User: What is the target, and where on it is the site?

Advisor: It is a bacterial Smr domain-containing protein, and the sequence may cover just one domain. The site is a largely helical surface with an adjoining loop, where hydrophobic side chains lie among polar and acidic ones.

User: Here is the target sequence: MRRNEHQSKRIKVQDEIRLRQLTVDEALFRLEQYLHDAFMAGLIQVIVIHGKGTGTLRRAIQKVLAEHPLVKSFRLGEYGEGGAGVTIVQLADK

The starting binder is this nanobody: QVQLVETGGGLVQPGGSLRLSCTASGFTISYYMMTWYRQAPGKQRELVAVILAVTGLTNYTDSVRGRFTISRDNTKNMVYLQMNSLKPEDTAVYYCNVYGGDSWGQGTQVTVSS

How should I read your answers?

Advisor: All structures and binding changes come from computer predictions of the interface, and none is measured. Residues are numbered sequentially along each chain, without an antibody numbering scheme. Each round compares one replacement in the binder with the incumbent, the best design so far. The starting nanobody is the first incumbent, and it has no reliably predicted placement on the target.

User: What is your best estimate of whether Y31L strengthens, weakens or preserves binding?

Advisor: Preserves it, roughly, by this estimate. This CDR1 position trades an aromatic ring for a smaller, branched hydrocarbon. The binder's placement is uncertain with either, so no contacts can be assigned. The incumbent keeps Y31.

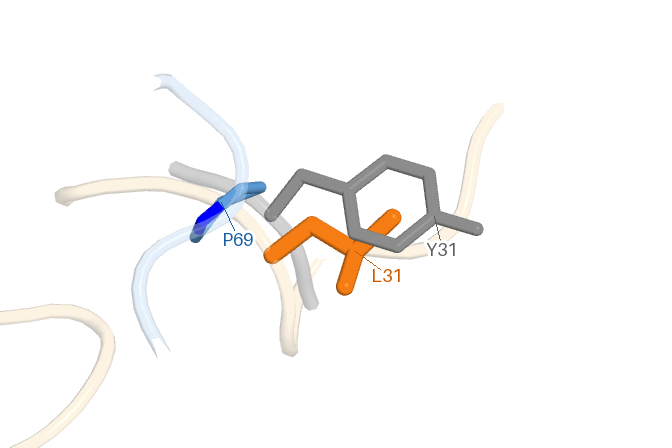
Y31L is shown near target P69, with the old side chain gray, the new one orange and target residues blue. Here and below, any dashes link polar atoms that lie close in one sampled model; only those that persist from model to model count as bonds in the text.

User: If we make V54F, do we lose affinity?

Advisor: Yes, predicted affinity falls. Phenylalanine puts a large ring in place of a compact CDR2 side chain, but neither version docks convincingly enough to reveal why that costs anything. V54 stays.

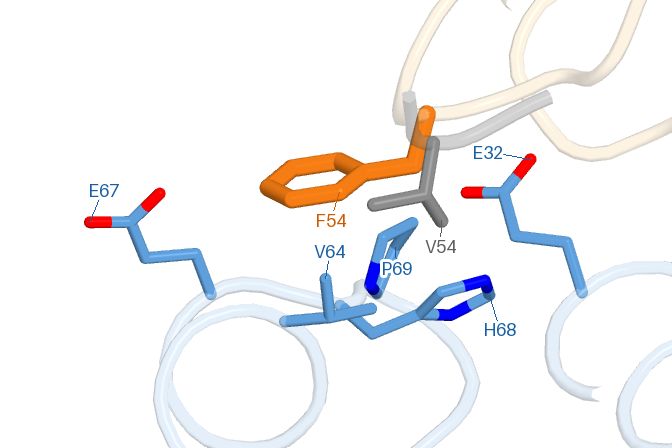
V54F is shown with target E32, V64, E67, H68 and P69, the old binder overlaid on the new pose.

User: Can L57Y be regarded as beneficial for engaging the target?

Advisor: No, it is predicted to be detrimental. Tyrosine adds bulk and a hydroxyl to CDR2. With the binding geometry still unresolved, I cannot say whether either is responsible, and L57 is retained.

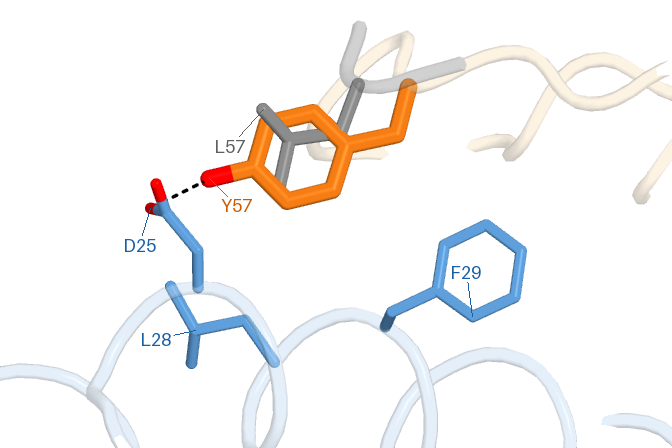
L57Y is shown with target D25, L28 and F29.

User: Does V98Y help or hurt?

Advisor: Neither, in the prediction. The much larger side chain in CDR3 appears tolerated, but it brings no dependable docking arrangement. The starting design remains the incumbent.

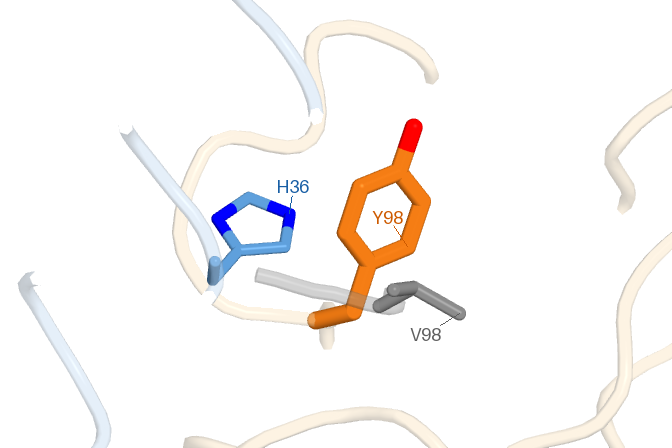
V98Y is shown beside target H36.

User: If the L52F variant were made, would it lose grip on the target?

Advisor: Yes, its grip is expected to loosen. This CDR2 position stays hydrophobic while becoming broader and flatter. There are no trustworthy contacts to explain the loss, and the replacement is dropped.

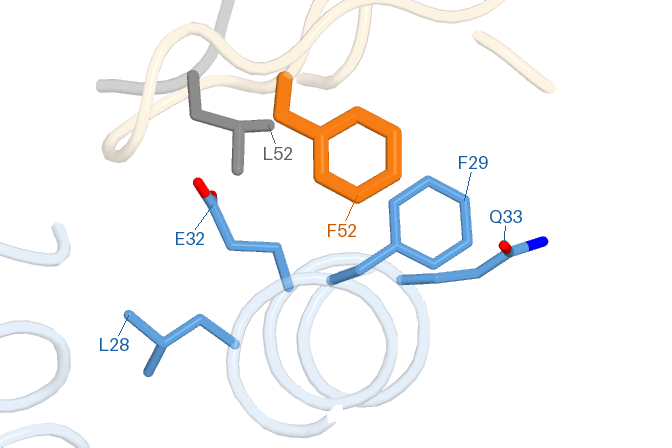
L52F is shown among target L28, F29, E32 and Q33.

User: Would you estimate that T55D strengthens, weakens or preserves binding?

Advisor: Weakens, by this estimate. Aspartate exchanges a hydroxyl and a methyl in CDR2 for a negative charge. That might sit badly near the site's acidic residues, though without a settled orientation this is only a guess. T55 stays.

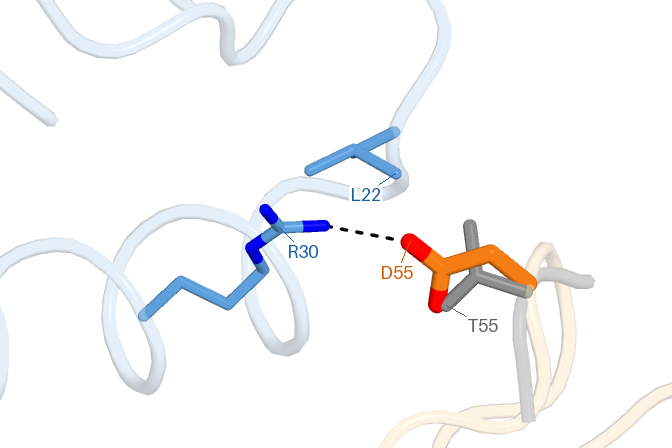
T55D is shown with target L22 and R30, the old binder overlaid on the new pose.

User: Do we lose affinity with L52D?

Advisor: Yes, computed affinity falls. Both an aromatic and an acidic residue now fare worse than leucine at this CDR2 position. That suggests a preference for a medium-sized aliphatic side chain, although neither variant supplies reliable contacts to support it. L52 is kept.

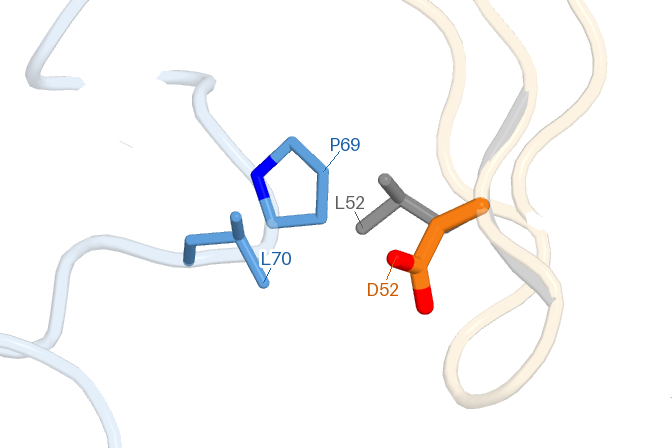
L52D is shown with target P69 and L70, the old binder overlaid on the new pose.

User: Would Y31D count as beneficial for engagement?

Advisor: No, the prediction makes it detrimental. Leucine is tolerated at this CDR1 position and a carboxylate is less welcome, perhaps because of its charge. The binder's location remains doubtful, and the incumbent is unchanged.

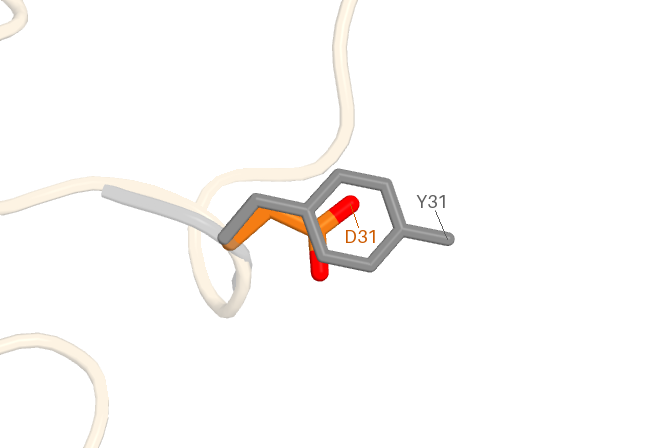
Y31D is shown with the old binder overlaid on the new pose and no target residue near enough to draw.

User: Does M33F help or hurt?

Advisor: Hurts, according to the prediction. A flexible CDR1 side chain gives way to a rigid ring, which may be harder to accommodate, but the modelled complex is too uncertain to show that. M33 stays.

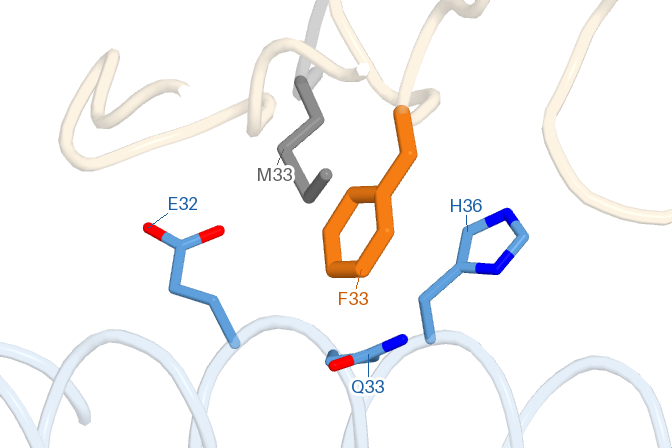
M33F is shown with target E32, Q33 and H36.

User: Would the V54Y variant lose grip on the target?

Advisor: Yes, its predicted grip loosens. Like phenylalanine, tyrosine does worse than valine at this CDR2 position, so ring bulk is a plausible common cause. Again no credible interface is available to confirm it, and V54 remains.

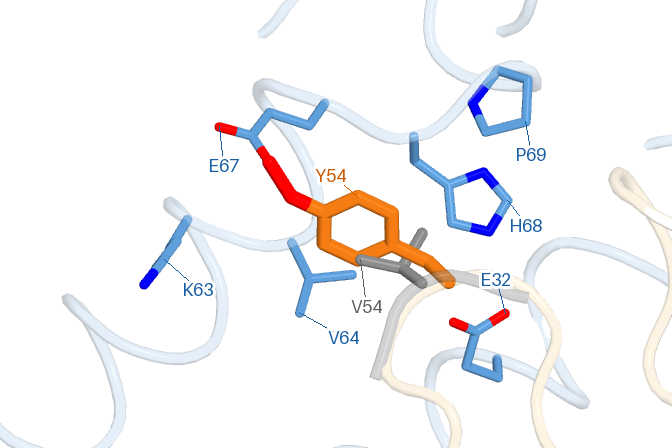
V54Y is shown with target E32, K63, V64, E67, H68 and P69.

User: By your best estimate, does Y31P strengthen, weaken or preserve binding?

Advisor: Strengthens it greatly, by this estimate. Where the tyrosine has no assignable partners, the binder now takes up a defined position, with its P31 resting against target P69 and L70. Proline offers a compact nonpolar ring to that hydrophobic loop and also restricts the CDR1 backbone. Since leucine brings no such gain, I infer that shape or backbone restraint matters beyond hydrophobicity alone. The Y31P design becomes the incumbent.

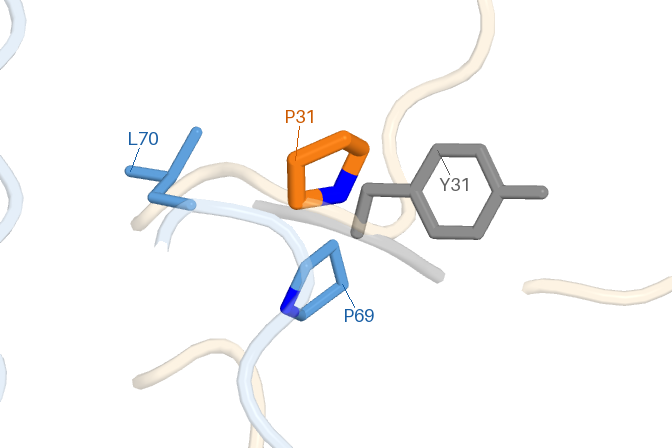
Y31P is shown with target P69 and L70.

User: If we add G56K, do we lose affinity?

Advisor: No, we are predicted to gain it. This CDR2 residue only grazes target E32, whether it is glycine or lysine, while the binder as a whole shifts. A positive charge could suit the acidic surroundings, or losing glycine could steady the loop, but no salt bridge appears and the contacts leave the gain unexplained. The incumbent now carries P31 and K56.

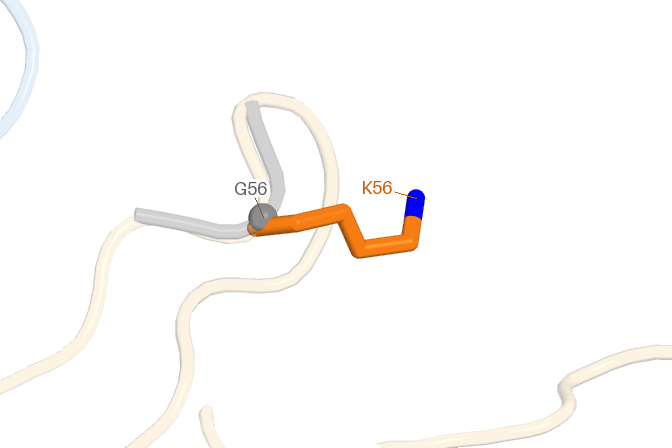
G56K is shown with no target residue near enough to draw.

User: Can A53Y be regarded as beneficial for engagement?

Advisor: No, it is predicted to be severely detrimental. Binder A53, in CDR2, makes a backbone hydrogen bond to target E32. Tyrosine keeps that bond and adds contact with target P69, so the contacts alone do not account for the drop. Possibly the ring crowds a region where binder P31 already meets P69. A53 is retained.

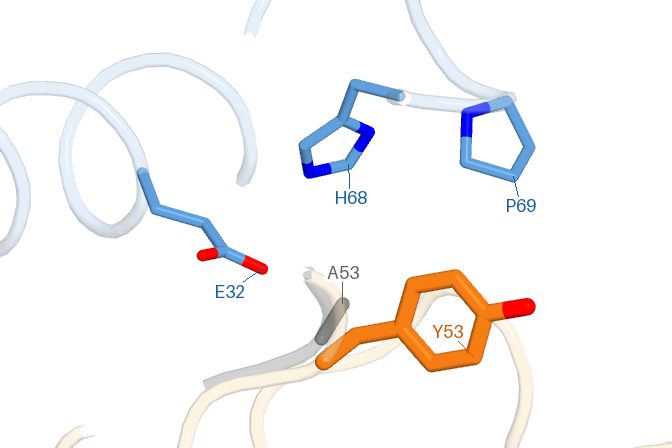
A53Y is shown with target E32, H68 and P69.

User: Does M33S help or hurt?

Advisor: Hurts, as modelled. Binder M33 lies against target Q33 and H36 and makes a backbone hydrogen bond to H36. Serine keeps both interactions with H36 and swaps the packing on Q33 for a hydrogen bond. Elsewhere, binder Y32 gains contact with target F39 and binder Y99 with target Q33, but binder V54 leaves target V64 and binder T55 leaves target L28. The new interactions seem not to repay the lost nonpolar packing. M33 stays.

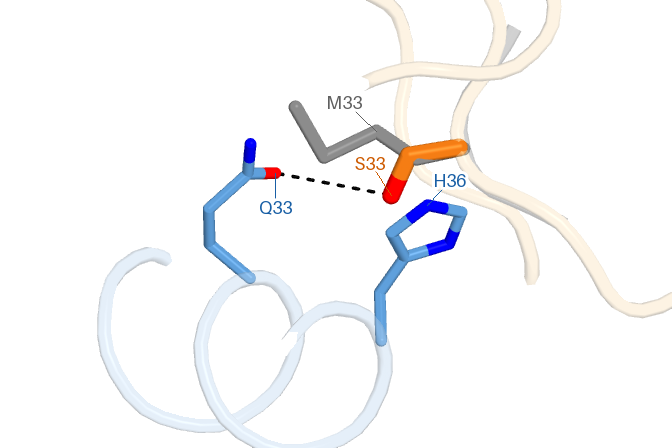
M33S is shown with target Q33 and H36.

User: If the P31F variant were made, would it lose grip?

Advisor: Yes, its grip is expected to loosen sharply. Phenylalanine still touches target P69 but gives up the contact that proline has with L70. Its neighbors suffer too: binder Y32 no longer lies against target H36, and binder M33 loses its backbone hydrogen bond to that histidine. This fits the idea that proline positions the adjoining stretch of CDR1 in a way tyrosine, leucine, aspartate and phenylalanine do not. P31 is kept.

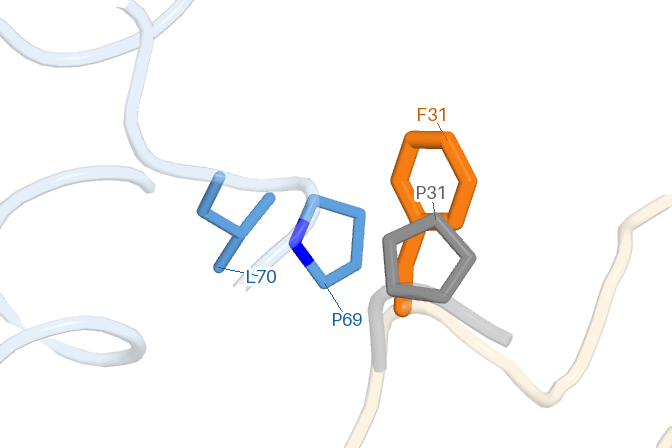
P31F is shown with target P69 and L70.

User: Do you estimate that V98S strengthens, weakens or preserves binding?

Advisor: Weakens it greatly, by this estimate. Binder V98, in CDR3, just brushes target H36, and serine has no consistent target contact. The binder shifts, and although its Y99 picks up target Q33, its M33 loses both packing and the backbone hydrogen bond with H36, while its L57 comes away from target F29. Valine may therefore support the binding loops from within. The earlier tolerance of tyrosine is compatible with a need for nonpolar bulk, though that comparison rests on uncertain structures. V98 stays.

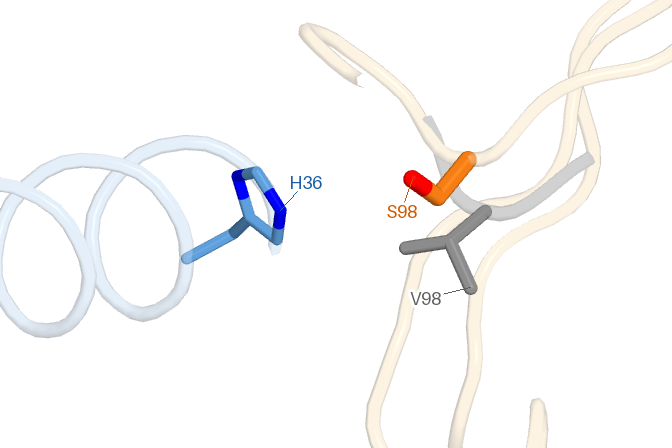
V98S is shown beside target H36.

User: If we make Y99P, do we lose affinity?

Advisor: No, predicted affinity rises. Tyrosine and proline at this CDR3 position both sit against target H36 and hydrogen-bond to it through the backbone, so the aromatic ring appears dispensable. The binder settles differently: its Y32 reaches target L70, and its T55 moves from target L28 to V64, which binder V54 releases. Proline may hold CDR3 in a shape that favors this seating. P99 joins P31 and K56 in the incumbent.

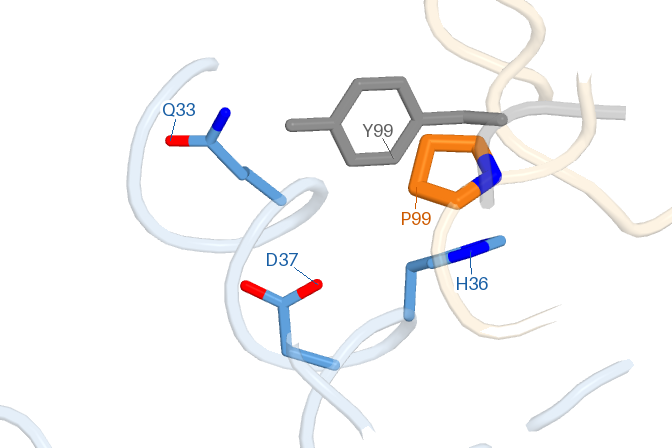
Y99P is shown with target Q33, H36 and D37.

User: Can M33V be regarded as beneficial for engagement?

Advisor: No, it is predicted to be about inconsequential. Valine preserves the packing and backbone hydrogen bond with target H36 but lacks methionine's contact with Q33. Binder T55 meanwhile trades packing against target V64 for L28 and E32. With serine and phenylalanine both worse in their own rounds, this CDR1 position seems to prefer a nonpolar, nonaromatic side chain. The incumbent keeps M33.

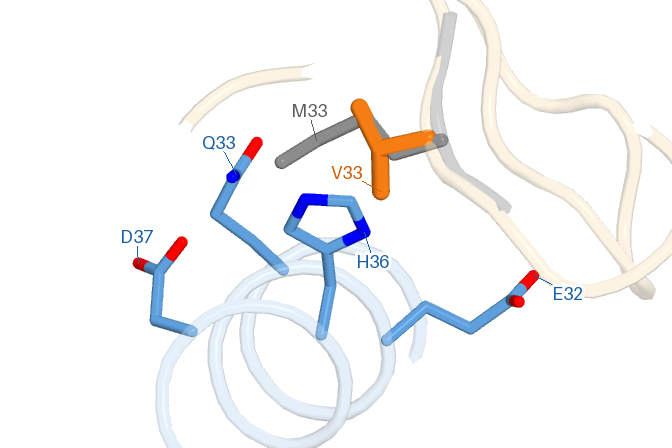
M33V is shown with target E32, Q33, H36 and D37.

User: Which design is best overall?

Advisor: The one carrying Y31P, G56K and Y99P. Its predicted binding is far better than the starting nanobody's, and its interface is modelled with confidence, though whether it really binds is unknown.

Its sequence is: QVQLVETGGGLVQPGGSLRLSCTASGFTISPYMMTWYRQAPGKQRELVAVILAVTKLTNYTDSVRGRFTISRDNTKNMVYLQMNSLKPEDTAVYYCNVPGGDSWGQGTQVTVSS

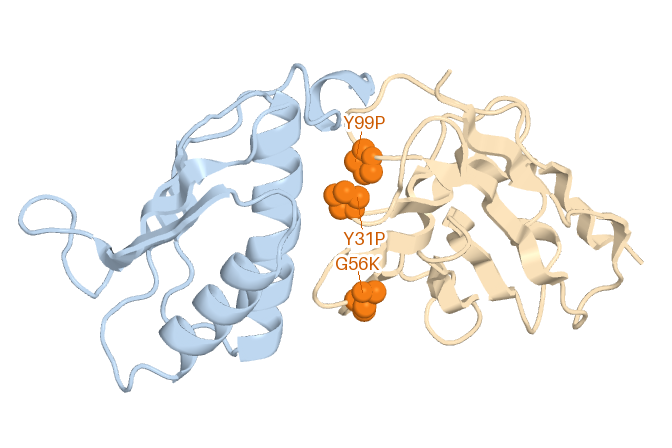
The whole final complex is shown with the target pale blue, the binder pale orange and the side chains that differ from the start as orange spheres.

User: What does this target want from a binder?

Advisor: The predictions favor a binder that presents its backbone to target H36 and E32 and surrounds those hydrogen bonds with close packing. Around H36, binder M33 and P99 supply both backbone bonds and packing. Position 33 does best with methionine or valine, and position 99 prefers proline to tyrosine. Proline at binder position 31 fits against target P69 and L70, while the aromatic binder Y32, which is never varied, spans target H36, M40 and L70.

Target E32 takes backbone hydrogen bonds from binder A53, V54 and T55, plus one from the threonine side chain. Compact residues seem to suit this stretch, with V54 also meeting target E67 and H68, and T55 meeting V64. Binder L52, L57 and N59 cover target F29, and L57 also reaches L28. Away from the main contacts, the predictions favor lysine over glycine at binder position 56 and nonpolar bulk at 98.

The clearest things to avoid in the binder are aromatic rings at 31 and 53 and serine at 33 and 98. Rings at 33, 52, 54 and 57 and aspartate at 31, 52 and 55 are also disfavored, but those lessons are less secure because they come from designs with no dependable placement on the target.